Mutating a minibinder against a cyanobacterial DUF4160 protein

The binder covers a mostly helical surface on a DUF4160 domain-containing protein from Cyanobacteriota. Alanine, valine and leucine side chains form a nonpolar patch there, bordered by charged residues from the helix, a strand and nearby loops.

Target sequence: MPILLRDKNLRVLVNPGDHDPLHVHVISSEFEVKIDISGDEACVLEKGQKHQNTTNAKHTRVALALCQANLQYLKTEARKYYV

Starting binder sequence: SKEEAKEILEILKEIAKFNKELYEEVEDFSDIFERAGEATSVLLRLMLDMVNDIEEEVKKRDVEGAEEKLKKLEEQKELLRKMIKEAEEAERSS

In silico complex, binder last:
Amino acid sequence: MPILLRDKNLRVLVNPGDHDPLHVHVISSEFEVKIDISGDEACVLEKGQKHQNTTNAKHTRVALALCQANLQYLKTEARKYYV
Amino acid sequence: SKEEAKEILEILKEIAKFNKELYEEVEDFSDIFERAGEATSVLLRLMLDMVNDIEEEVKKRDVEGAEEKLKKLEEQKELLRKMIKEAEEAERSS
């Protein structure tokens, strides 16, 4: 998965060929969470095929803040990989 | 404002020193705010959620100086609520 953004121990990745809604994966050694970036406010994407998020409230909050602060950039870059 | 948010985050860092995970979260927020162009209402709401969680940990763990820390946290929450209202008004005007 291409890395769109790095922030210390956090990486924001896109999965090429993923389906709507437009989303990214925020990953560290401790957690992984899917973040829906299709709207004006980043939010957790809990719906997935077989995959579930491995996170807690604190890690999720940081992931949301990271995506929100970079929302327009992430939308632009992630869409390049969407079918 | 971004400067007010930075001041709040410095206060939160000091209060969160009792818990490594909380301190690291506050540092991560501080780095994100430093790189963000502005303190948007959504980012400020996320920070308010973080303050609420710090408050609960101070209560739960019988932290040294808890009464003083809780009073300080309440002051920061009031500032954040005001900042959120101001940010939402500015965003509606843009």

The 94-residue binder meets this surface with its second and third helices. All structures and binding outcomes here are computed, not measured. Each variant is made from, and compared with, the best design so far, called the parent sequence.

1. The first variant changes glutamate 27 to tyrosine and arginine 45 to threonine. Glu27 has no steady target contact, while Arg45 forms a salt bridge with target Glu41. The variant is predicted to bind much more loosely, and no reliable complex emerges. Threonine cannot replace the salt bridge, a plausible cause, though the tyrosine may contribute.

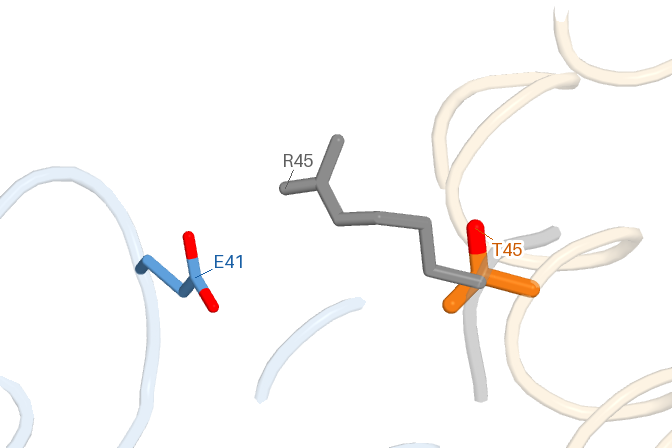
Arginine 45 to threonine near target Glu41, overlaid on the parent's pose, with the old side chain gray, the new one orange and target residues blue. Throughout, dashed lines are the polar contacts of just the one model drawn; the description keeps to bonds found in a majority of the models.

2. Next come isoleucine 32 to glutamate and glutamate 57 to arginine. Ile32 rests on target Ala65 and Leu66, and Glu57 grazes target Lys58. The predicted effect is a large reduction in binding, with the binder's placement uncertain. A carboxylate probably suits the nonpolar patch poorly, and arginine may repel Lys58.

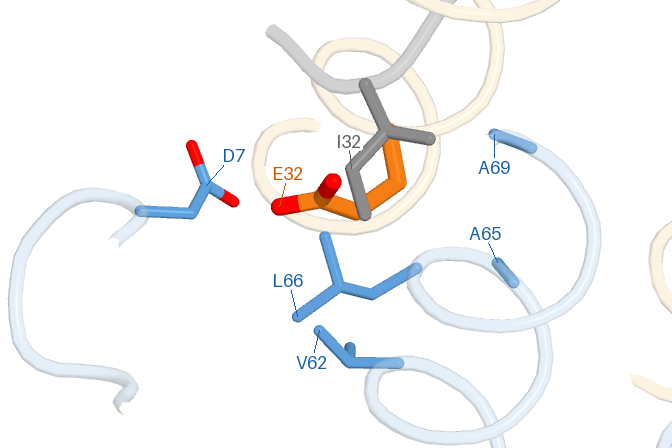
Isoleucine 32 to glutamate, with target Val62, Ala65, Leu66 and Ala69.

3. This variant combines glutamate 25 to aspartate with threonine 40 to valine. Glu25 lies against target Lys58 and pairs with target Arg61; Thr40, in a loop, makes no steady contact. The prediction classes it as strongly affinity-reducing, without a dependable binding mode. Aspartate may offer too little carbon surface to Lys58, or valine may disturb the loop.

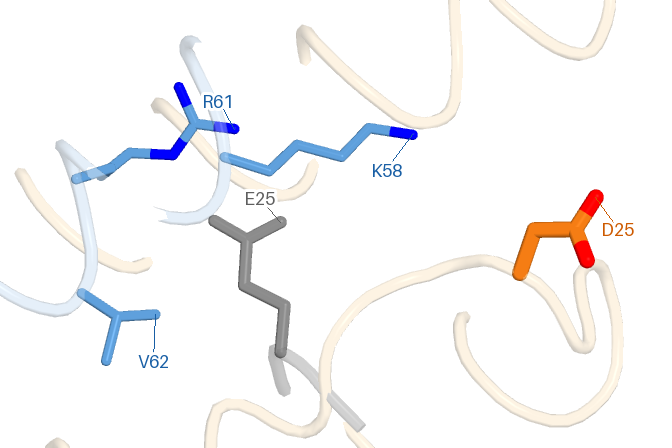
Glutamate 25 to aspartate, overlaid on the parent's pose, with target Lys58, Arg61 and Val62.

4. Here the mutations are aspartate 31 to methionine and isoleucine 32 to lysine. Asp31 makes a salt bridge with target Lys8, and Ile32 covers target Ala65 and Leu66. Modelled binding is far looser, and the complex is ill defined. Position 32 has now fared badly with either charge, suggesting a nonpolar preference, although losing the Lys8 pairing could also matter.

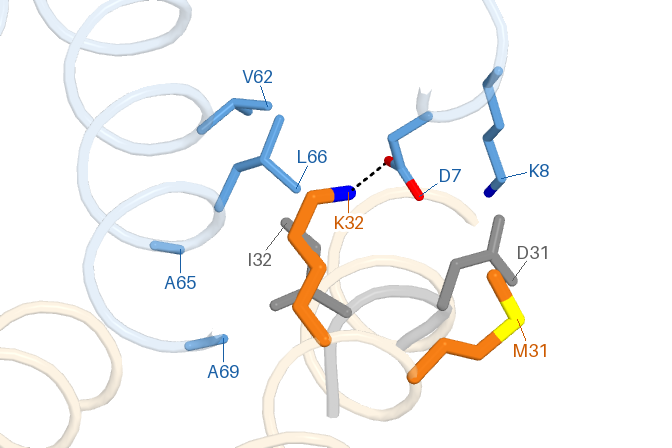
Isoleucine 32 to lysine and aspartate 31 to methionine, with target Lys8, Ala65 and Leu66.

5. This variant takes phenylalanine 29 to alanine, methionine 50 to valine and glutamate 57 to leucine. Phe29 spans target Arg61, Val62 and Ala65, Met50 meets that arginine, and Glu57 brushes target Lys58. Together they sharply reduce predicted binding and leave no trustworthy pose. Shrinking the phenylalanine and methionine probably hollows out the interface.

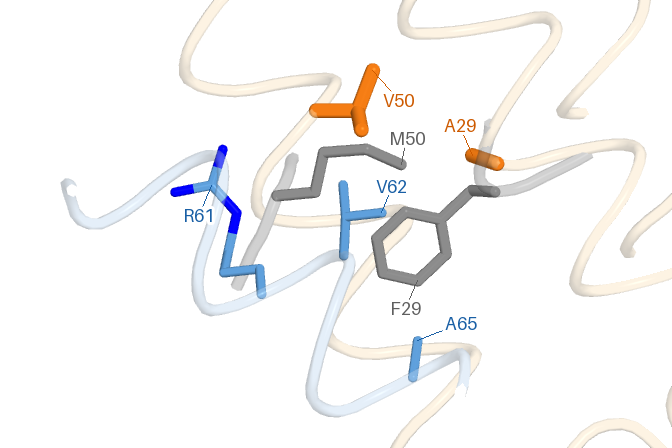
Phenylalanine 29 to alanine and methionine 50 to valine, with target Arg61, Val62 and Ala65.

6. Now the changes are glutamate 25 to lysine, aspartate 31 to histidine and aspartate 53 to asparagine. Glu25 and Asp53 pair with target Arg61, and Asp31 with target Lys8. The variant is computed to be strongly affinity-reducing, and its contacts cannot be assigned. Removing these acids and adding a lysine likely spoils the charge match with a basic surface.

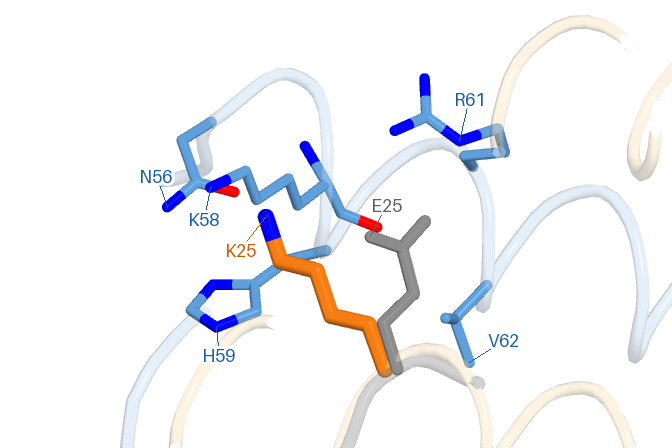
Glutamate 25 to lysine, overlaid on the parent's pose, with target Lys58, His59 and Arg61.

7. This variant pairs glutamate 25 to valine with serine 30 to alanine. Glu25 contacts target Lys58 and Arg61, while Ser30 has no steady partner. It is predicted to bind more tightly and becomes the parent sequence. Val25 keeps the Lys58 contact but gives up the salt bridge, and binder Leu46 loses touch with Arg61. Binder Asp53 and Glu57 settle against Lys58, Glu57 forming a salt bridge. Valine may suit the lysine's carbon chain, while alanine, still without a contact, may steady the helix.

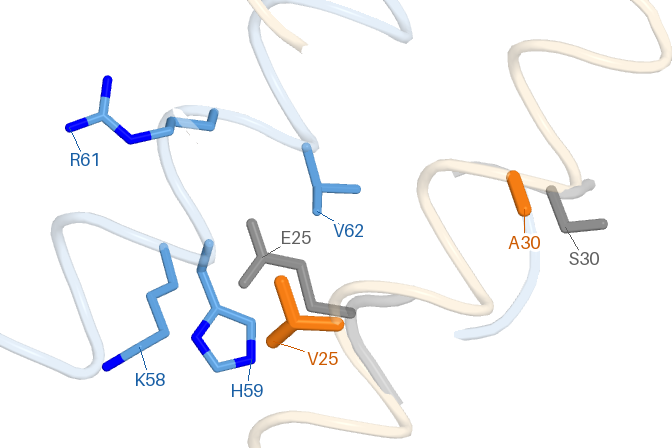
Glutamate 25 to valine and serine 30 to alanine, with target Lys58, Arg61 and Val62.

8. Next are phenylalanine 29 to threonine, alanine 36 to glutamate and leucine 43 to glycine. In the parent, Phe29 touches target Ala65, Ala36 skims target Ala69, and Leu43 covers target Ala65 and Gln68. Expected binding falls steeply, with no convincing complex. Lost cover over Ala65 is a likely reason, and glycine also tends to destabilize helices.

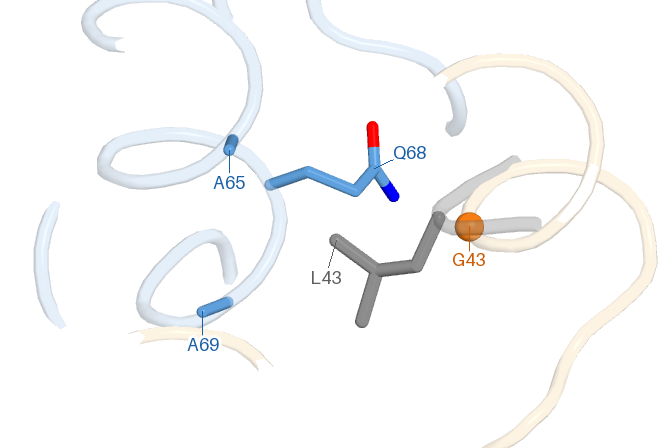
Leucine 43 to glycine, with target Ala65, Gln68 and Ala69.

9. The mutations here are isoleucine 11 to asparagine and alanine 36 to serine. Ile11, in the first helix, has no steady target contact, and Ala36 just reaches target Ala69. The predicted class is affinity-reducing. The contacts stay the same and do not explain this; asparagine might weaken the binder's own fold.

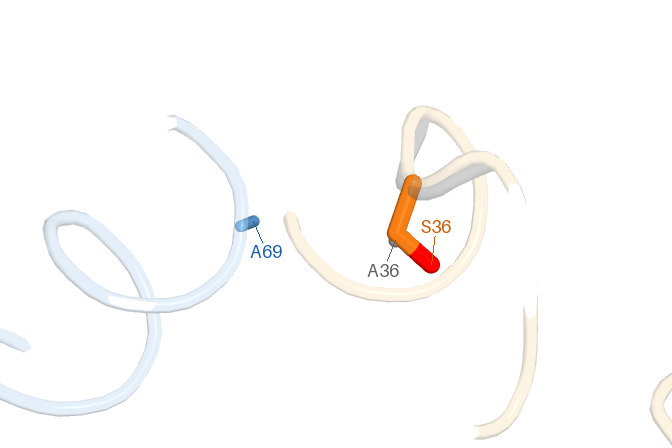
Alanine 36 to serine, with target Ala69.

10. This variant carries glutamate 21 to threonine and leucine 46 to isoleucine. Glu21 grazes target His59, and Leu46 sits on target Leu64 and Ala65. It binds more loosely in the model. Thr21 brushes target Lys58, Ile46 keeps its partners and adds target Arg61, and Val25 reaches target Val62, but binder Asp53 slips off Lys58. Weaker engagement of that lysine may outweigh the additions.

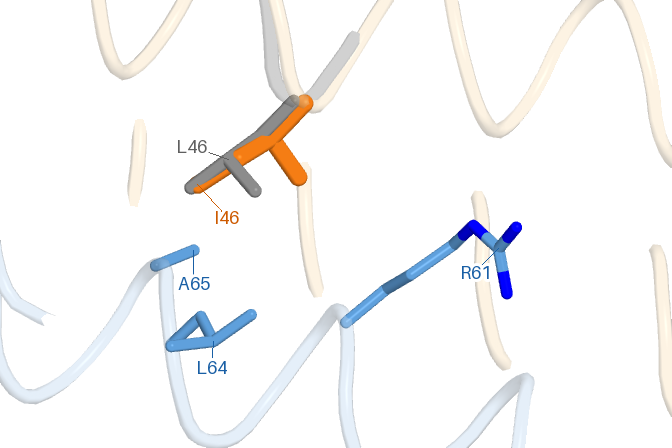
Leucine 46 to isoleucine, with target Arg61, Leu64 and Ala65.

11. Now leucine 46 to lysine accompanies glutamate 57 to aspartate. Leu46 contacts target Leu64 and Ala65, while Glu57 both leans on target Lys58 and pairs with its charge. The pair reduces predicted binding. Lys46 keeps the old contacts, adds target Gln68 and bridges to target Glu41, but binder Arg45 loses its own Glu41 bridge. Asp57 retains only the charge pairing, and Val25 gains target Val62. Trading one bridge for another may not repay placing a charge beside nonpolar residues.

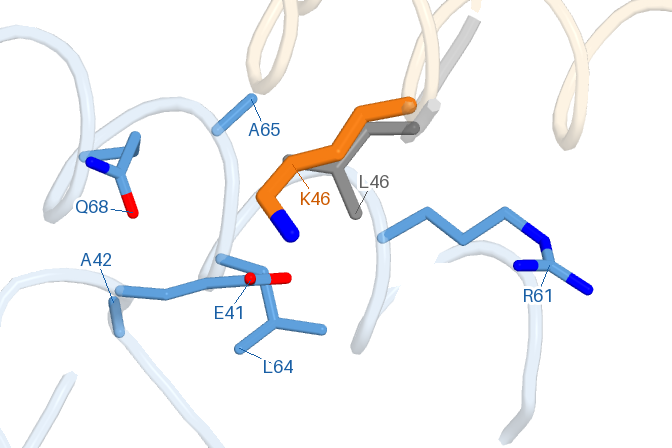
Leucine 46 to lysine, with target Glu41, Leu64, Ala65 and Gln68.

12. This variant has glutamate 21 to methionine, valine 25 to threonine and alanine 36 to serine. Glu21 and Ala36 lightly touch target His59 and Ala69, respectively, and Val25 rests on target Lys58. It is predicted to be strongly affinity-reducing, with no reliable docking. Threonine has valine's shape but a polar hydroxyl, which may suit this site less well; losing the acid at 21 could also count.

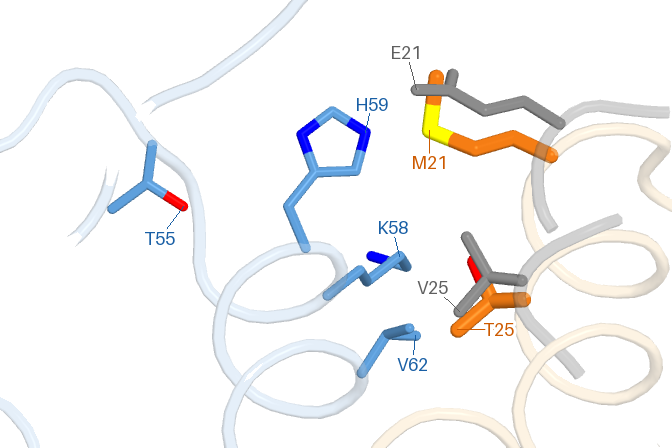
Valine 25 to threonine and glutamate 21 to methionine, with target Lys58, His59 and Val62.

13. Here glutamate 21 to threonine is joined by glutamate 57 to serine. Glu21 skims target His59, and Glu57 holds target Lys58 through a salt bridge and close contact. Predicted binding is much looser. Neither new residue keeps a steady contact, and binder Asp53 leaves Lys58 too. Stripping acidic partners from around this lysine probably explains the loss.

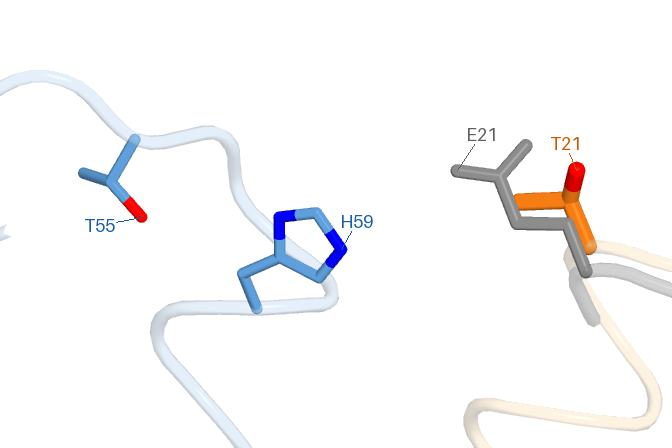
Glutamate 21 to threonine, with target Thr55 and His59.

14. This variant changes lysine 2 to phenylalanine and leucine 22 to aspartate. Lys2 makes no steady target contact, and Leu22 lies against target Lys58. The mutations improve predicted binding, and the variant becomes the parent sequence. Asp22 forms a salt bridge with Lys58, while binder Glu57 stops pressing against that lysine. Phe2 makes no steady contact either, so the new charge pair is the likelier cause, though it is not tested alone.

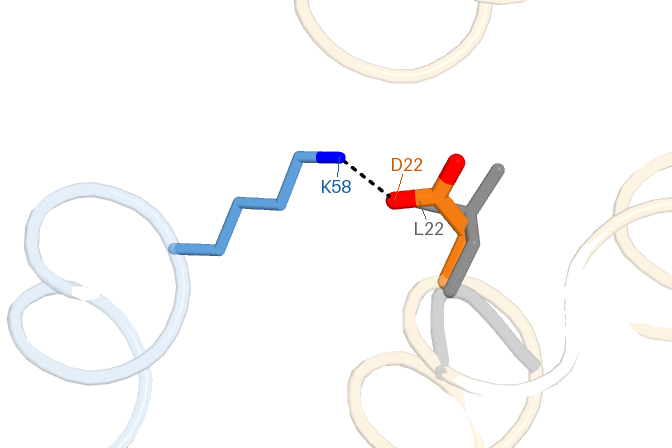
Leucine 22 to aspartate, with target Lys58.

15. Next come leucine 43 to isoleucine and leucine 46 to tryptophan. Leu43 covers target Ala65 and Gln68, and Leu46 covers target Leu64 and Ala65. The computed result is affinity-reducing. Trp46 extends to target Arg61 and Gln68, but Ile43 only brushes Gln68, and binder Asp49 loses a salt bridge with Arg61. The bulky ring may crowd its neighbors, and isoleucine's early branching may limit its reach.

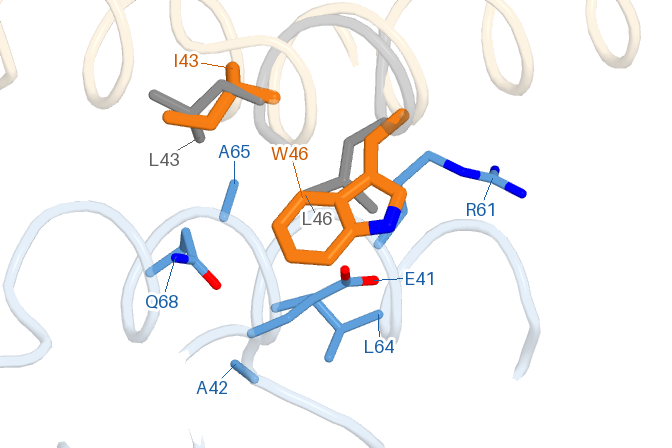
Leucine 46 to tryptophan and leucine 43 to isoleucine, with target Arg61, Leu64, Ala65 and Gln68.

16. This variant makes valine 42 to phenylalanine, leucine 43 to methionine and the binder's arginine 61 to glutamine. Val42 touches target Glu41 and Gln68, Leu43 touches target Ala65 and Gln68, and binder Arg61 has no steady contact. The variant is predicted to bind more tightly and is kept. Phe42 adds target Ala42 and Leu64, and Met43 adds target Ala69, while Gln61 remains without a partner. Binder Glu21 gains target Lys58, and Leu46 regains target Arg61. Broader nonpolar coverage is the likely benefit, though no single mutation can be credited.

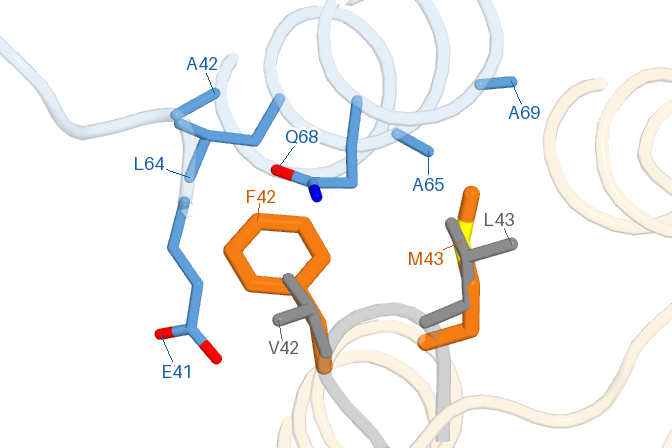
Valine 42 to phenylalanine and leucine 43 to methionine, with target Ala42, Leu64, Gln68 and Ala69.

That variant is the best overall, carrying Phe2, Asp22, Val25, Ala30, Phe42, Met43 and Gln61. Its interface is modelled with confidence, and its predicted binding is far better than the starting design's.

Final binder sequence: SFEEAKEILEILKEIAKFNKEDYEVVEDFADIFERAGEATSFMLRLMLDMVNDIEEEVKKQDVEGAEEKLKKLEEQKELLRKMIKEAEEAERSS

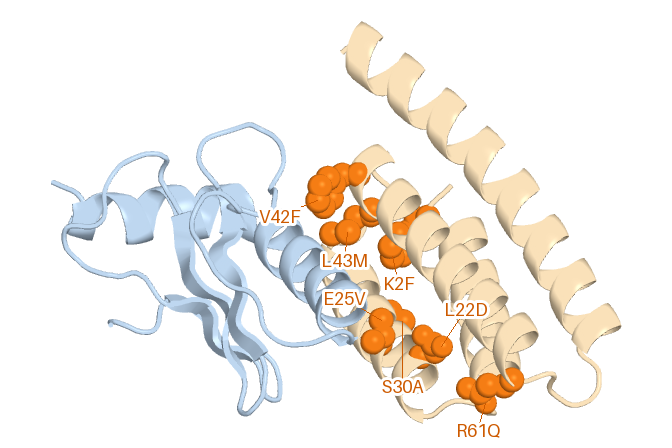
The final complex, with the target pale blue, the binder pale orange and side chains that differ from the start as orange spheres.

The predictions favor a nonpolar center ringed by complementary charges, although every variant changes several residues, so individual preferences are inferred. Binder Phe29, Ile32, Met43 and Leu46 cover the target's helical patch from Leu64 to Ala69, Phe42 extends that cover to the target's Glu41–Ala42 loop, and Val25 lies against target Lys58 and Val62.

Around the rim, the models favor acids at binder positions 21, 22 and 57 for target Lys58, at 49 and 53 for target Arg61, and at 28 for target Lys8. Binder Arg35 and Arg45 pair with target Asp7 and Glu41.

The predictions disfavor charge at binder position 32, small residues at 29, glycine or isoleucine at 43, and loss of the glutamates at 21 and 57. At 46, variants with isoleucine, lysine or tryptophan all add contacts yet trail their leucine parents, so a new contact is best weighed against whatever is lost nearby.